Interviewer: The target is a ParB/Sulfiredoxin domain-containing protein from Chitinophagaceae.

Target sequence: MLKIISKENLATFIVENEIALIPTHAKLSLPIINRMYRKMSAGIRFPAIKVEGRLICDGHHRYLASLLAKFPLERIPGMITSATSGVQWTSVCFEETDWDTSEEINFLNAQDAEYNNIDIAELAVLLQ

Starting minibinder: PPLTPEEEELAAEMRRRKAERDVRHRPGGPGEPPKTPEAAAEFERQVREILEQMGDNLANLWW

A model of the two together, with the target as the first chain:
């Protein structure tokens, strides 16, 4: 069975690995990372992350999930603003709060299925 | 298949919430609602800037 990624597991992963891209956000949601990790481990593809130089412009959660699942994602150019700046991965706070509501999770499952050219029932089977 | 009007409204709300979190979670960001009129104006400016960059591209719905 797929493991649940704890804050401790993630902190250890960050310390033991040379993570190439630099985050531009100080907080991320652990439930979202776990949900994407499980999906990627089952073979579900996700849209490209957005990158400028080494800075992640968009897609922090799926980037980390992709490293944990060893499921490479495509990258496309992102845009930075005057307020964009990097932080160290070790200073990112991984919140236990799920930022997605149940309605949003259901909507995103449908979008995942569409992006992967499967129907929602097939996605549900893959995630069992 | 095209989104229903209800799904379009949900997607718009998700984009707004994502943009707001992106601003709040920037290094040195407020983390909480702005407390002065000047901070509120800067918060709204940054949120608007992100929303304009997103457009209606569905790929911007994922974290």
């Amino acid at each position: 069975m797929l493991k649940i990624i704890s804050k401790e597991n993630l902190a250890t992963f960050i310390v033991e690995n040379e993570i190439a891209l630099i985050p531009t956000h100080a907080k991320l949601s652990l439930p979202i990372i776990n949900r994407m990790y499980r999906k990627m481990s089952a073979g579900i593809r996700f849209p490209a992350i957005k990158v400028e130089g080494r800075l992640i412009c968009d897609g922090h959660h799926r980037y980390l999930a992709s490293l944990l699942a060893k499921f490479p994602l495509e990258r496309i150019p992102g845009m930075i603003t005057s307020a964009t700046s990097g932080v160290q991965w070790t200073s990112v706070c991984f919140e236990e709060t799920d930022w997605d509501t149940s309605e949003e999770i259901n909507f995103l499952n449908a979008q995942d299925a569409e992006y992967n050219n499967i129907d929602i029932a097939e996605l549900a089977v893959l995630l069992q | 298949p095209p989104l229903t009007p209800e799904e379009e409204e949900l997607a718009a709300e998700m984009r707004r919430r994502k943009a707001e979190r992106d601003v709040r979670h920037r290094p040195g960001g407020p983390g909480e609602p702005p407390k002065t009129p000047e901070a509120a104006a800067e918060f709204e400016r940054q949120v608007r800037e992100i929303l304009e960059q997103m457009g209606d591209n569905l790929a911007n719905l994922w974290w």

All structures and binding changes here are computed predictions, not laboratory measurements.

Quick check on K18H+L61F: gain, loss, or wash?

Designer: A predicted loss, so the starting design remains the running best. Binder Lys18, in the first helix, forms a salt bridge with target Asp58, which histidine hardly reaches. In the binder's tail, Leu61 rests against target Phe107, and phenylalanine adds Leu108 and Gln111. The extra packing may not repay the lost charge pair, but the two effects aren't separated.

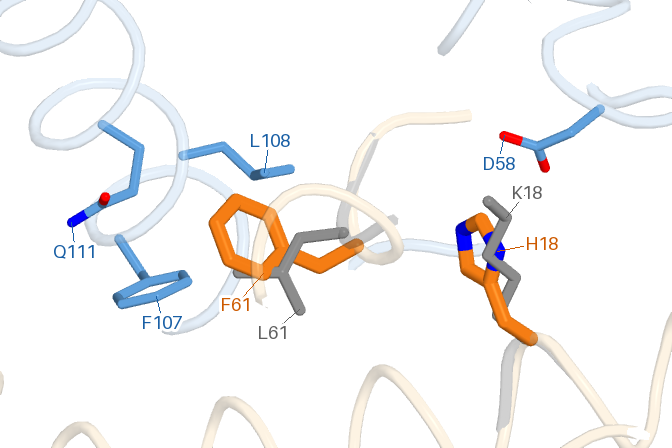
K18H+L61F, with old side chains in gray, new ones in orange, and target Asp58, Phe107, Leu108 and Gln111 in blue. Each close-up shows one of several predicted models, with close polar atoms joined by dashes; a bond that most other predictions lack is treated as absent in the text.

Interviewer: Should P27A+L61N be considered a gain-of-binding variant?

Designer: No, predicted binding falls sharply, and the binder sits differently. Its Pro27, in the loop between the helices, lies against target Thr24 and Val87, while alanine finds no lasting contact. Binder Asn61 gives up target Phe107 and only grazes Lys50. Losing two nonpolar contacts together plausibly unsettles the arrangement.

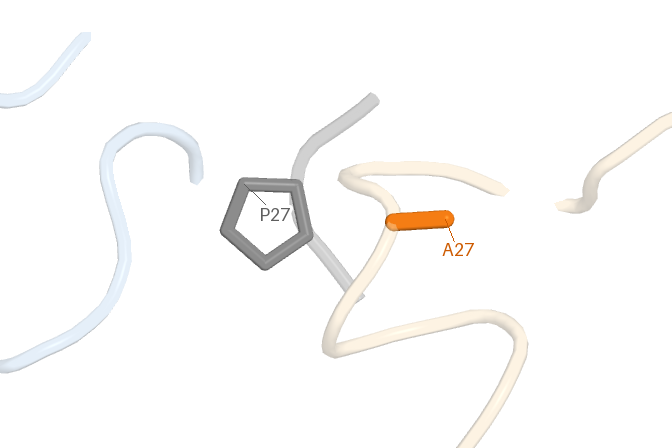
P27A, with the old binder laid onto the new pose and no target residue near enough to draw.

Interviewer: Choose one label for R21Y+N60D: beneficial, detrimental, or neutral.

Designer: Strongly detrimental in the prediction. Binder Arg21, in the first helix, lies against target Trp99, and Asn60 in the binder's tail hydrogen-bonds to target Lys50. The variant can't be placed reliably, so I can't say what the new side chains do or which is responsible.

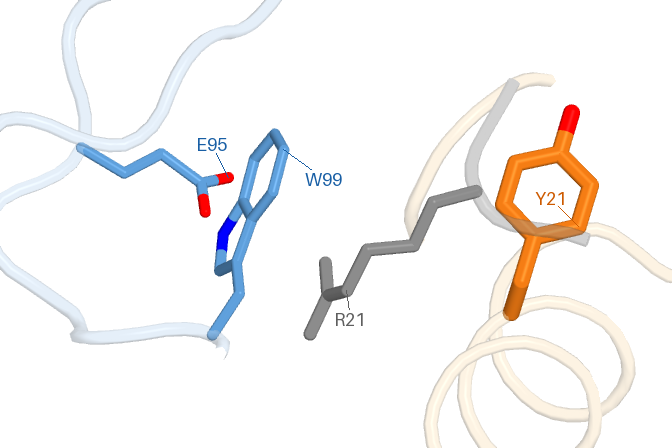
R21Y laid onto the earlier design's pose, beside target Glu95 and Trp99.

Interviewer: Is W63S a gain, a loss, or a wash?

Designer: A predicted gain, and it becomes the running best. The binder's terminal Trp63 touches target Ile32, His61 and Trp99, hydrogen-bonds to Asp100, and pairs its backbone with that of His61. Serine still touches target His61, but its backbone now hydrogen-bonds to Arg62. My inference is that removing the bulky ring lets the chain end settle into better backbone pairing.

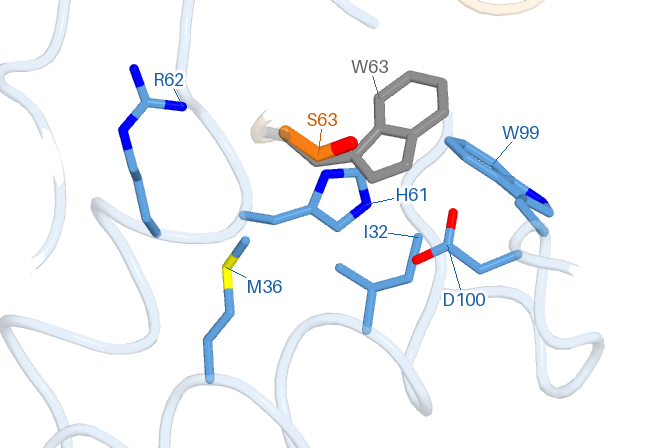
W63S among target Ile32, His61, Arg62, Trp99 and Asp100.

Interviewer: Does R17L+D22Q count as a gain-of-binding variant?

Designer: No, it is predicted to bind far worse. Both sites are in the binder's first helix. Arg17 forms a salt bridge with target Glu104 and hydrogen-bonds to the backbone of Trp99, and a leucine side chain can do neither. Binder Asp22 touches target His25 and lies near the similarly charged Asp58. Glutamine might ease that repulsion, but the variant has no trustworthy placement from which to judge either mutation.

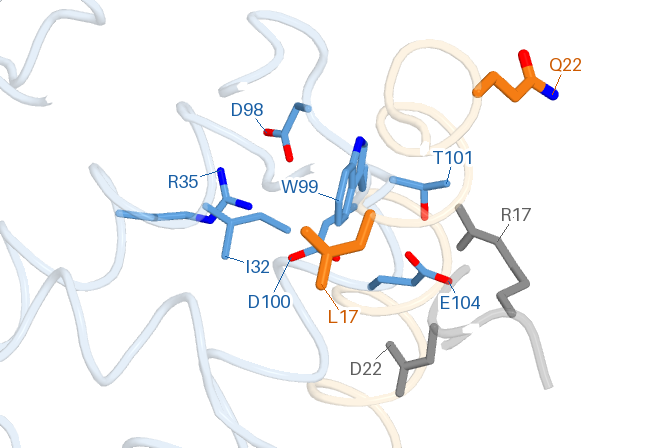
R17L+D22Q laid onto the earlier design's pose, with target residues including Trp99, Asp100 and Glu104.

Interviewer: Which label suits Q46L+S63K: beneficial, detrimental, or neutral?

Designer: Neutral, as modelled, so neither is kept. Binder Gln46, in the second helix, just brushes target Ala83, and leucine has no consistent partner. Binder Lys63 retains the backbone bonds to target Arg62, adding contact with Ile32 and a salt bridge to Asp100. Binder Trp62 also picks up target Tyr115. The contacts don't explain why these additions bring no net benefit.

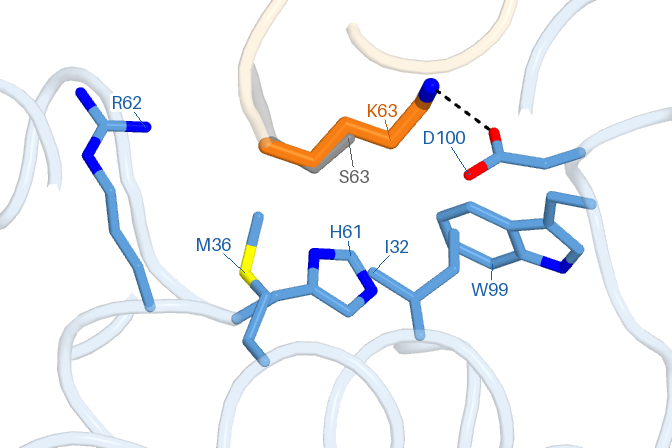
S63K with target Ile32, His61, Arg62 and Asp100.

Interviewer: Quick check on H25Y: gain, loss, or wash?

Designer: A computed wash, so histidine stays. At the end of the binder's first helix, either residue makes a backbone-to-backbone hydrogen bond with target Ala26 and leans on Lys27 and Trp99. Binder Asp22 gains a hydrogen bond to the target's own His25, but the two rings seem largely interchangeable.

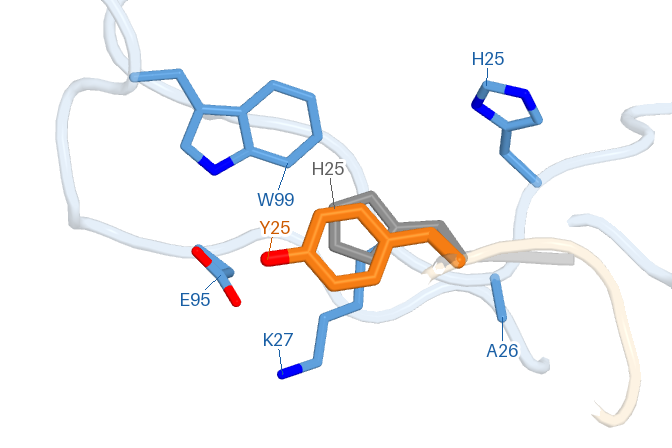
Binder mutation H25Y beside target His25, Ala26, Lys27 and Trp99.

Interviewer: Should L3R be considered a gain-of-binding variant?

Designer: No, predicted binding is about the same, and it isn't carried forward. Leu3, in the binder's opening loop, touches target Phe107. Arginine keeps that contact and adds a hydrogen bond to target Gln111 and a salt bridge to Glu114, while binder Glu7 loses target Phe107. Such polar pairs may earn little because water competes for them.

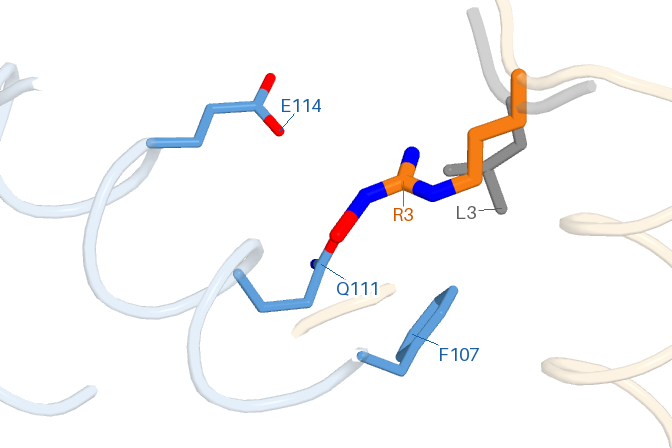
L3R with target Phe107, Gln111 and Glu114.

Interviewer: Is A59E+S63D beneficial, detrimental, or neutral?

Designer: Neutral in the prediction, leaving the running best unchanged. In the binder's tail, Ala59 skims target Pro47 and Arg62, while glutamate rests more fully on Pro47. Binder Asp63 adds contact with target Ile32 and keeps the backbone bonds to Arg62, though it sits near the negative Asp100. Variants with either charge at position 63 fare alike, suggesting the backbone matters more there.

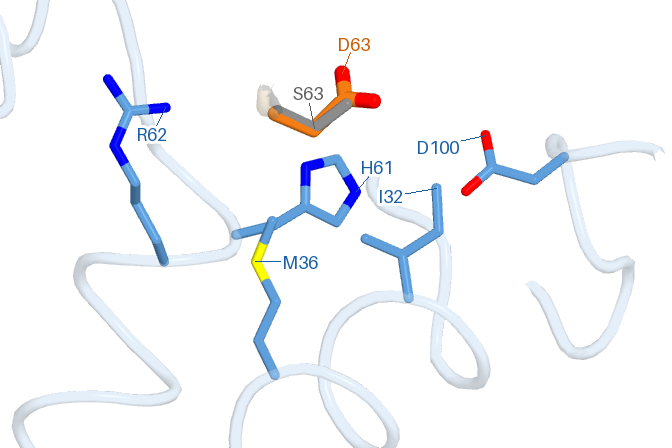
S63D with target Ile32, His61, Arg62 and Asp100.

Interviewer: And D22T+S63W: gain, loss, or wash?

Designer: A large predicted loss, with no dependable bound arrangement. It replaces binder Asp22, which touches target His25, and Ser63, which bonds to target Arg62. Restoring tryptophan undoes the earlier gain, but the starting design has a defined interface with that same residue. Threonine is the only difference from the start, so it probably does harm too.

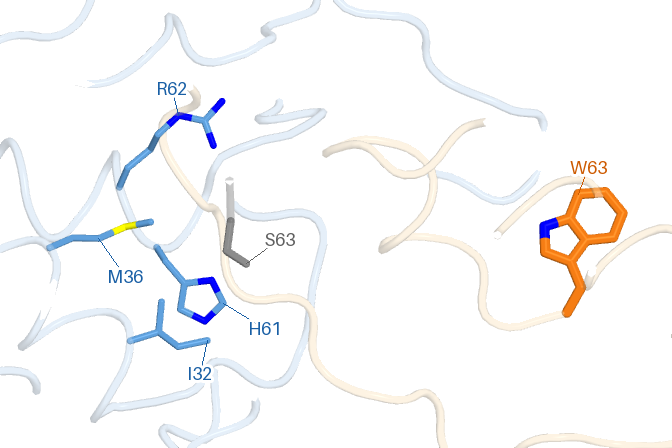
S63W laid onto the earlier design's pose, near target Ile32, Met36, His61 and Arg62.

Interviewer: Would you call Q46F a gain-of-binding variant?

Designer: No, modelled binding hardly changes, and glutamine stays. Binder Gln46 only grazes target Ala83, and phenylalanine makes no persistent contact. As with leucine, a hydrophobic side chain seems to find nothing to hold here.

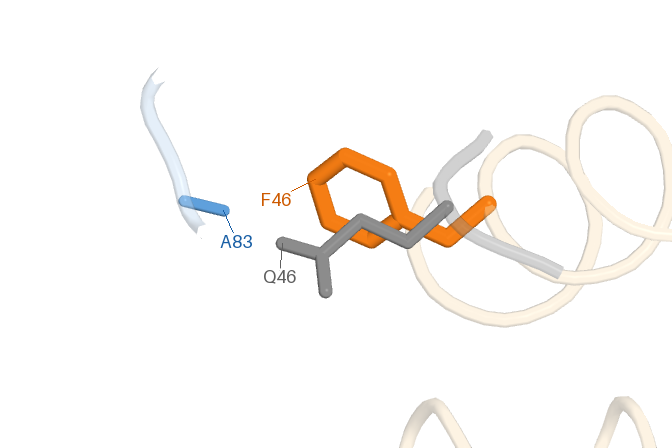
Q46F near target Ala83.

Interviewer: Choose a label for L10M+R15M: beneficial, detrimental, or neutral.

Designer: Beneficial, by prediction, and both join W63S in the running best. In the binder's first helix, Leu10 lies against target Glu103 and Phe107, and the longer, flexible methionine also reaches Glu104. Binder position 15 has no stable target contact before or after. Elsewhere, binder Leu61 gains target Gln111 and binder Trp62 gains target Tyr115, although binder Leu3 leaves target Phe107 and binder Lys18 nears the positive target Arg62. A closer fit may explain the gain, but neither mutation can take the credit alone.

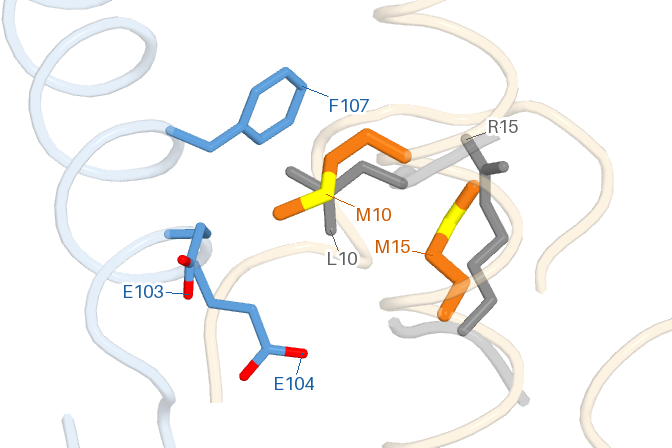
L10M+R15M with target Glu103, Glu104 and Phe107.

Interviewer: Quick check on L61G: gain, loss, or wash?

Designer: A loss of predicted binding. Binder Leu61 sits against target Phe107 and Gln111, and glycine has no side chain to do so. Neighbouring binder Trp62 also loses target Met36, and binder Met10 loses target Glu104. Leucine probably both supplies packing and steadies the tail, so it stays.

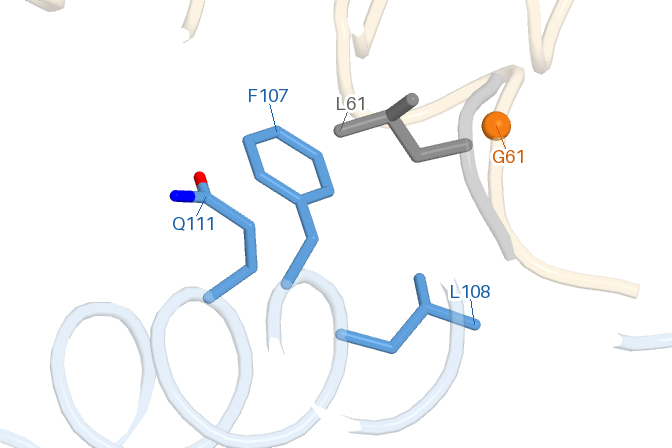
L61G with target Phe107, Leu108 and Gln111.

Interviewer: Should R26L+W62I be considered a gain-of-binding variant?

Designer: No, it is expected to lose binding. Binder Trp62 nestles among target Met36, Phe46, Pro47, Arg62, Gln111 and Tyr115, and hydrogen-bonds to Asp112. The smaller isoleucine retains only Phe46, Pro47 and Arg62, and binder Leu61 loses its packing too. In the binder's middle loop, Arg26 rests on target Ala83, which leucine scarcely reaches. I suspect the underfilled pocket, though the mutations aren't separated.

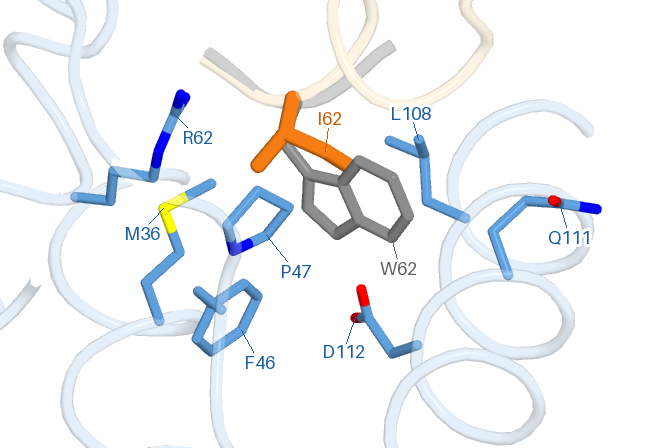
W62I among target Met36, Phe46, Pro47, Arg62, Gln111 and Asp112.

Interviewer: How would you label R17Y: beneficial, detrimental, or neutral?

Designer: Severely detrimental, as computed, and the binder shifts. Tyrosine touches and hydrogen-bonds to target Asp100, but arginine's links to target Glu104 and the Trp99 backbone are gone. This single mutation shows that the prediction depends on binder Arg17, probably because its reach and positive charge suit this acidic patch. That also fits the variant containing R17L.

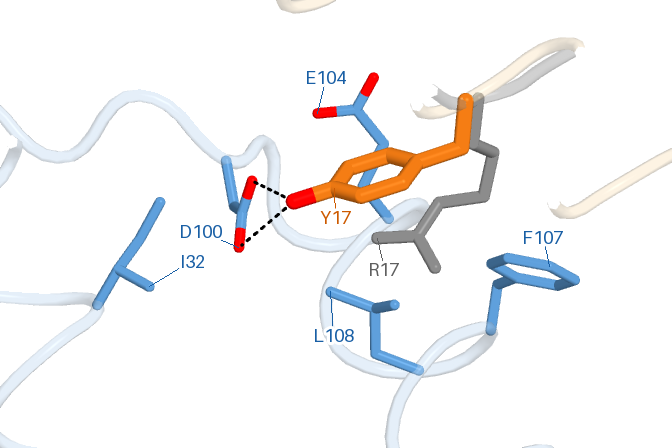
R17Y, with the old binder laid onto the new pose, near target Ile32, Asp100, Glu104, Phe107 and Leu108.

Interviewer: Is Q53V+A59F a gain, a loss, or a wash?

Designer: A predicted loss. Binder Gln53, in the second helix, touches target Met79, as does valine. Binder Phe59 keeps alanine's contact with target Pro47 and adds Tyr115, but binder Trp62 loses target Met36. The new ring may disturb tryptophan's seating, or valine may weaken the helix.

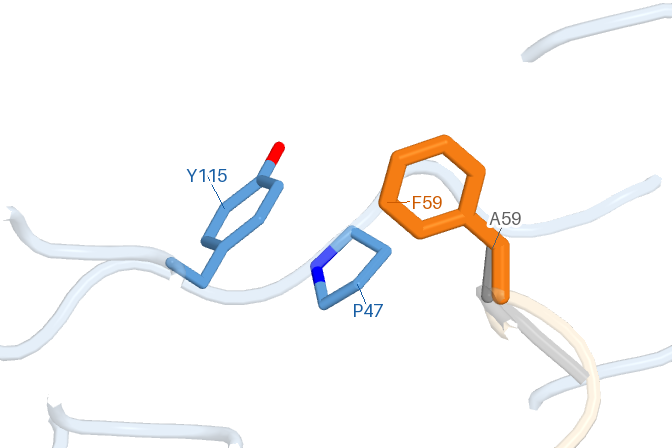
A59F with target Pro47 and Tyr115.

Interviewer: Which design is best overall?

Designer: The one carrying L10M+R15M+W63S. It is predicted to bind far better than the start, with a confidently modelled interface.

Final sequence: PPLTPEEEEMAAEMMRRKAERDVRHRPGGPGEPPKTPEAAAEFERQVREILEQMGDNLANLWS

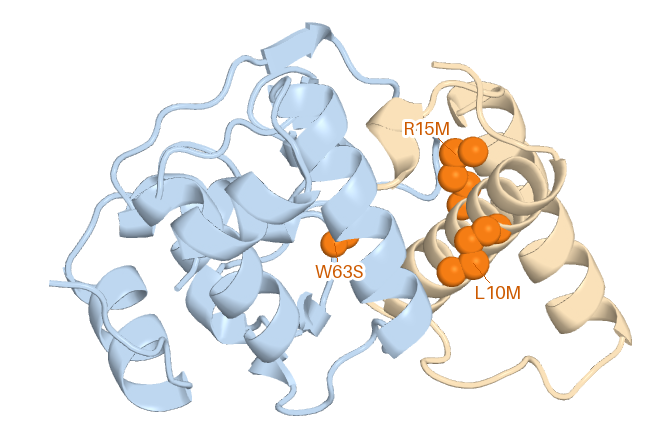
The whole final complex, with the target pale blue, the binder pale orange, and the side chains changed by L10M+R15M+W63S as orange spheres.

Interviewer: What does this target want from a binder?

Designer: The predictions favor a grip shared mainly by the binder's first helix and tail. In the helix, they favor Arg17 facing target Glu104 and the Trp99 backbone, and nonpolar Met10 and Met14 against target Phe107, with Met15 alongside. Histidine or tyrosine serves at binder position 25. In the tail, they favor Leu61 on target Phe107, Trp62 filling the pocket by target Phe46, and a residue less bulky than tryptophan at position 63, its backbone paired with target Arg62.

Binder Lys18, Arg21, Asp22, Pro27 and Asn60 look worth keeping, though that evidence comes from paired mutations. Extra salt bridges from binder positions 3 and 63, or hydrophobic residues at 46, bring no evident predicted benefit. Above all, the predictions argue against replacing Arg17, stripping the tail's hydrophobic side chains, or ending the chain with tryptophan.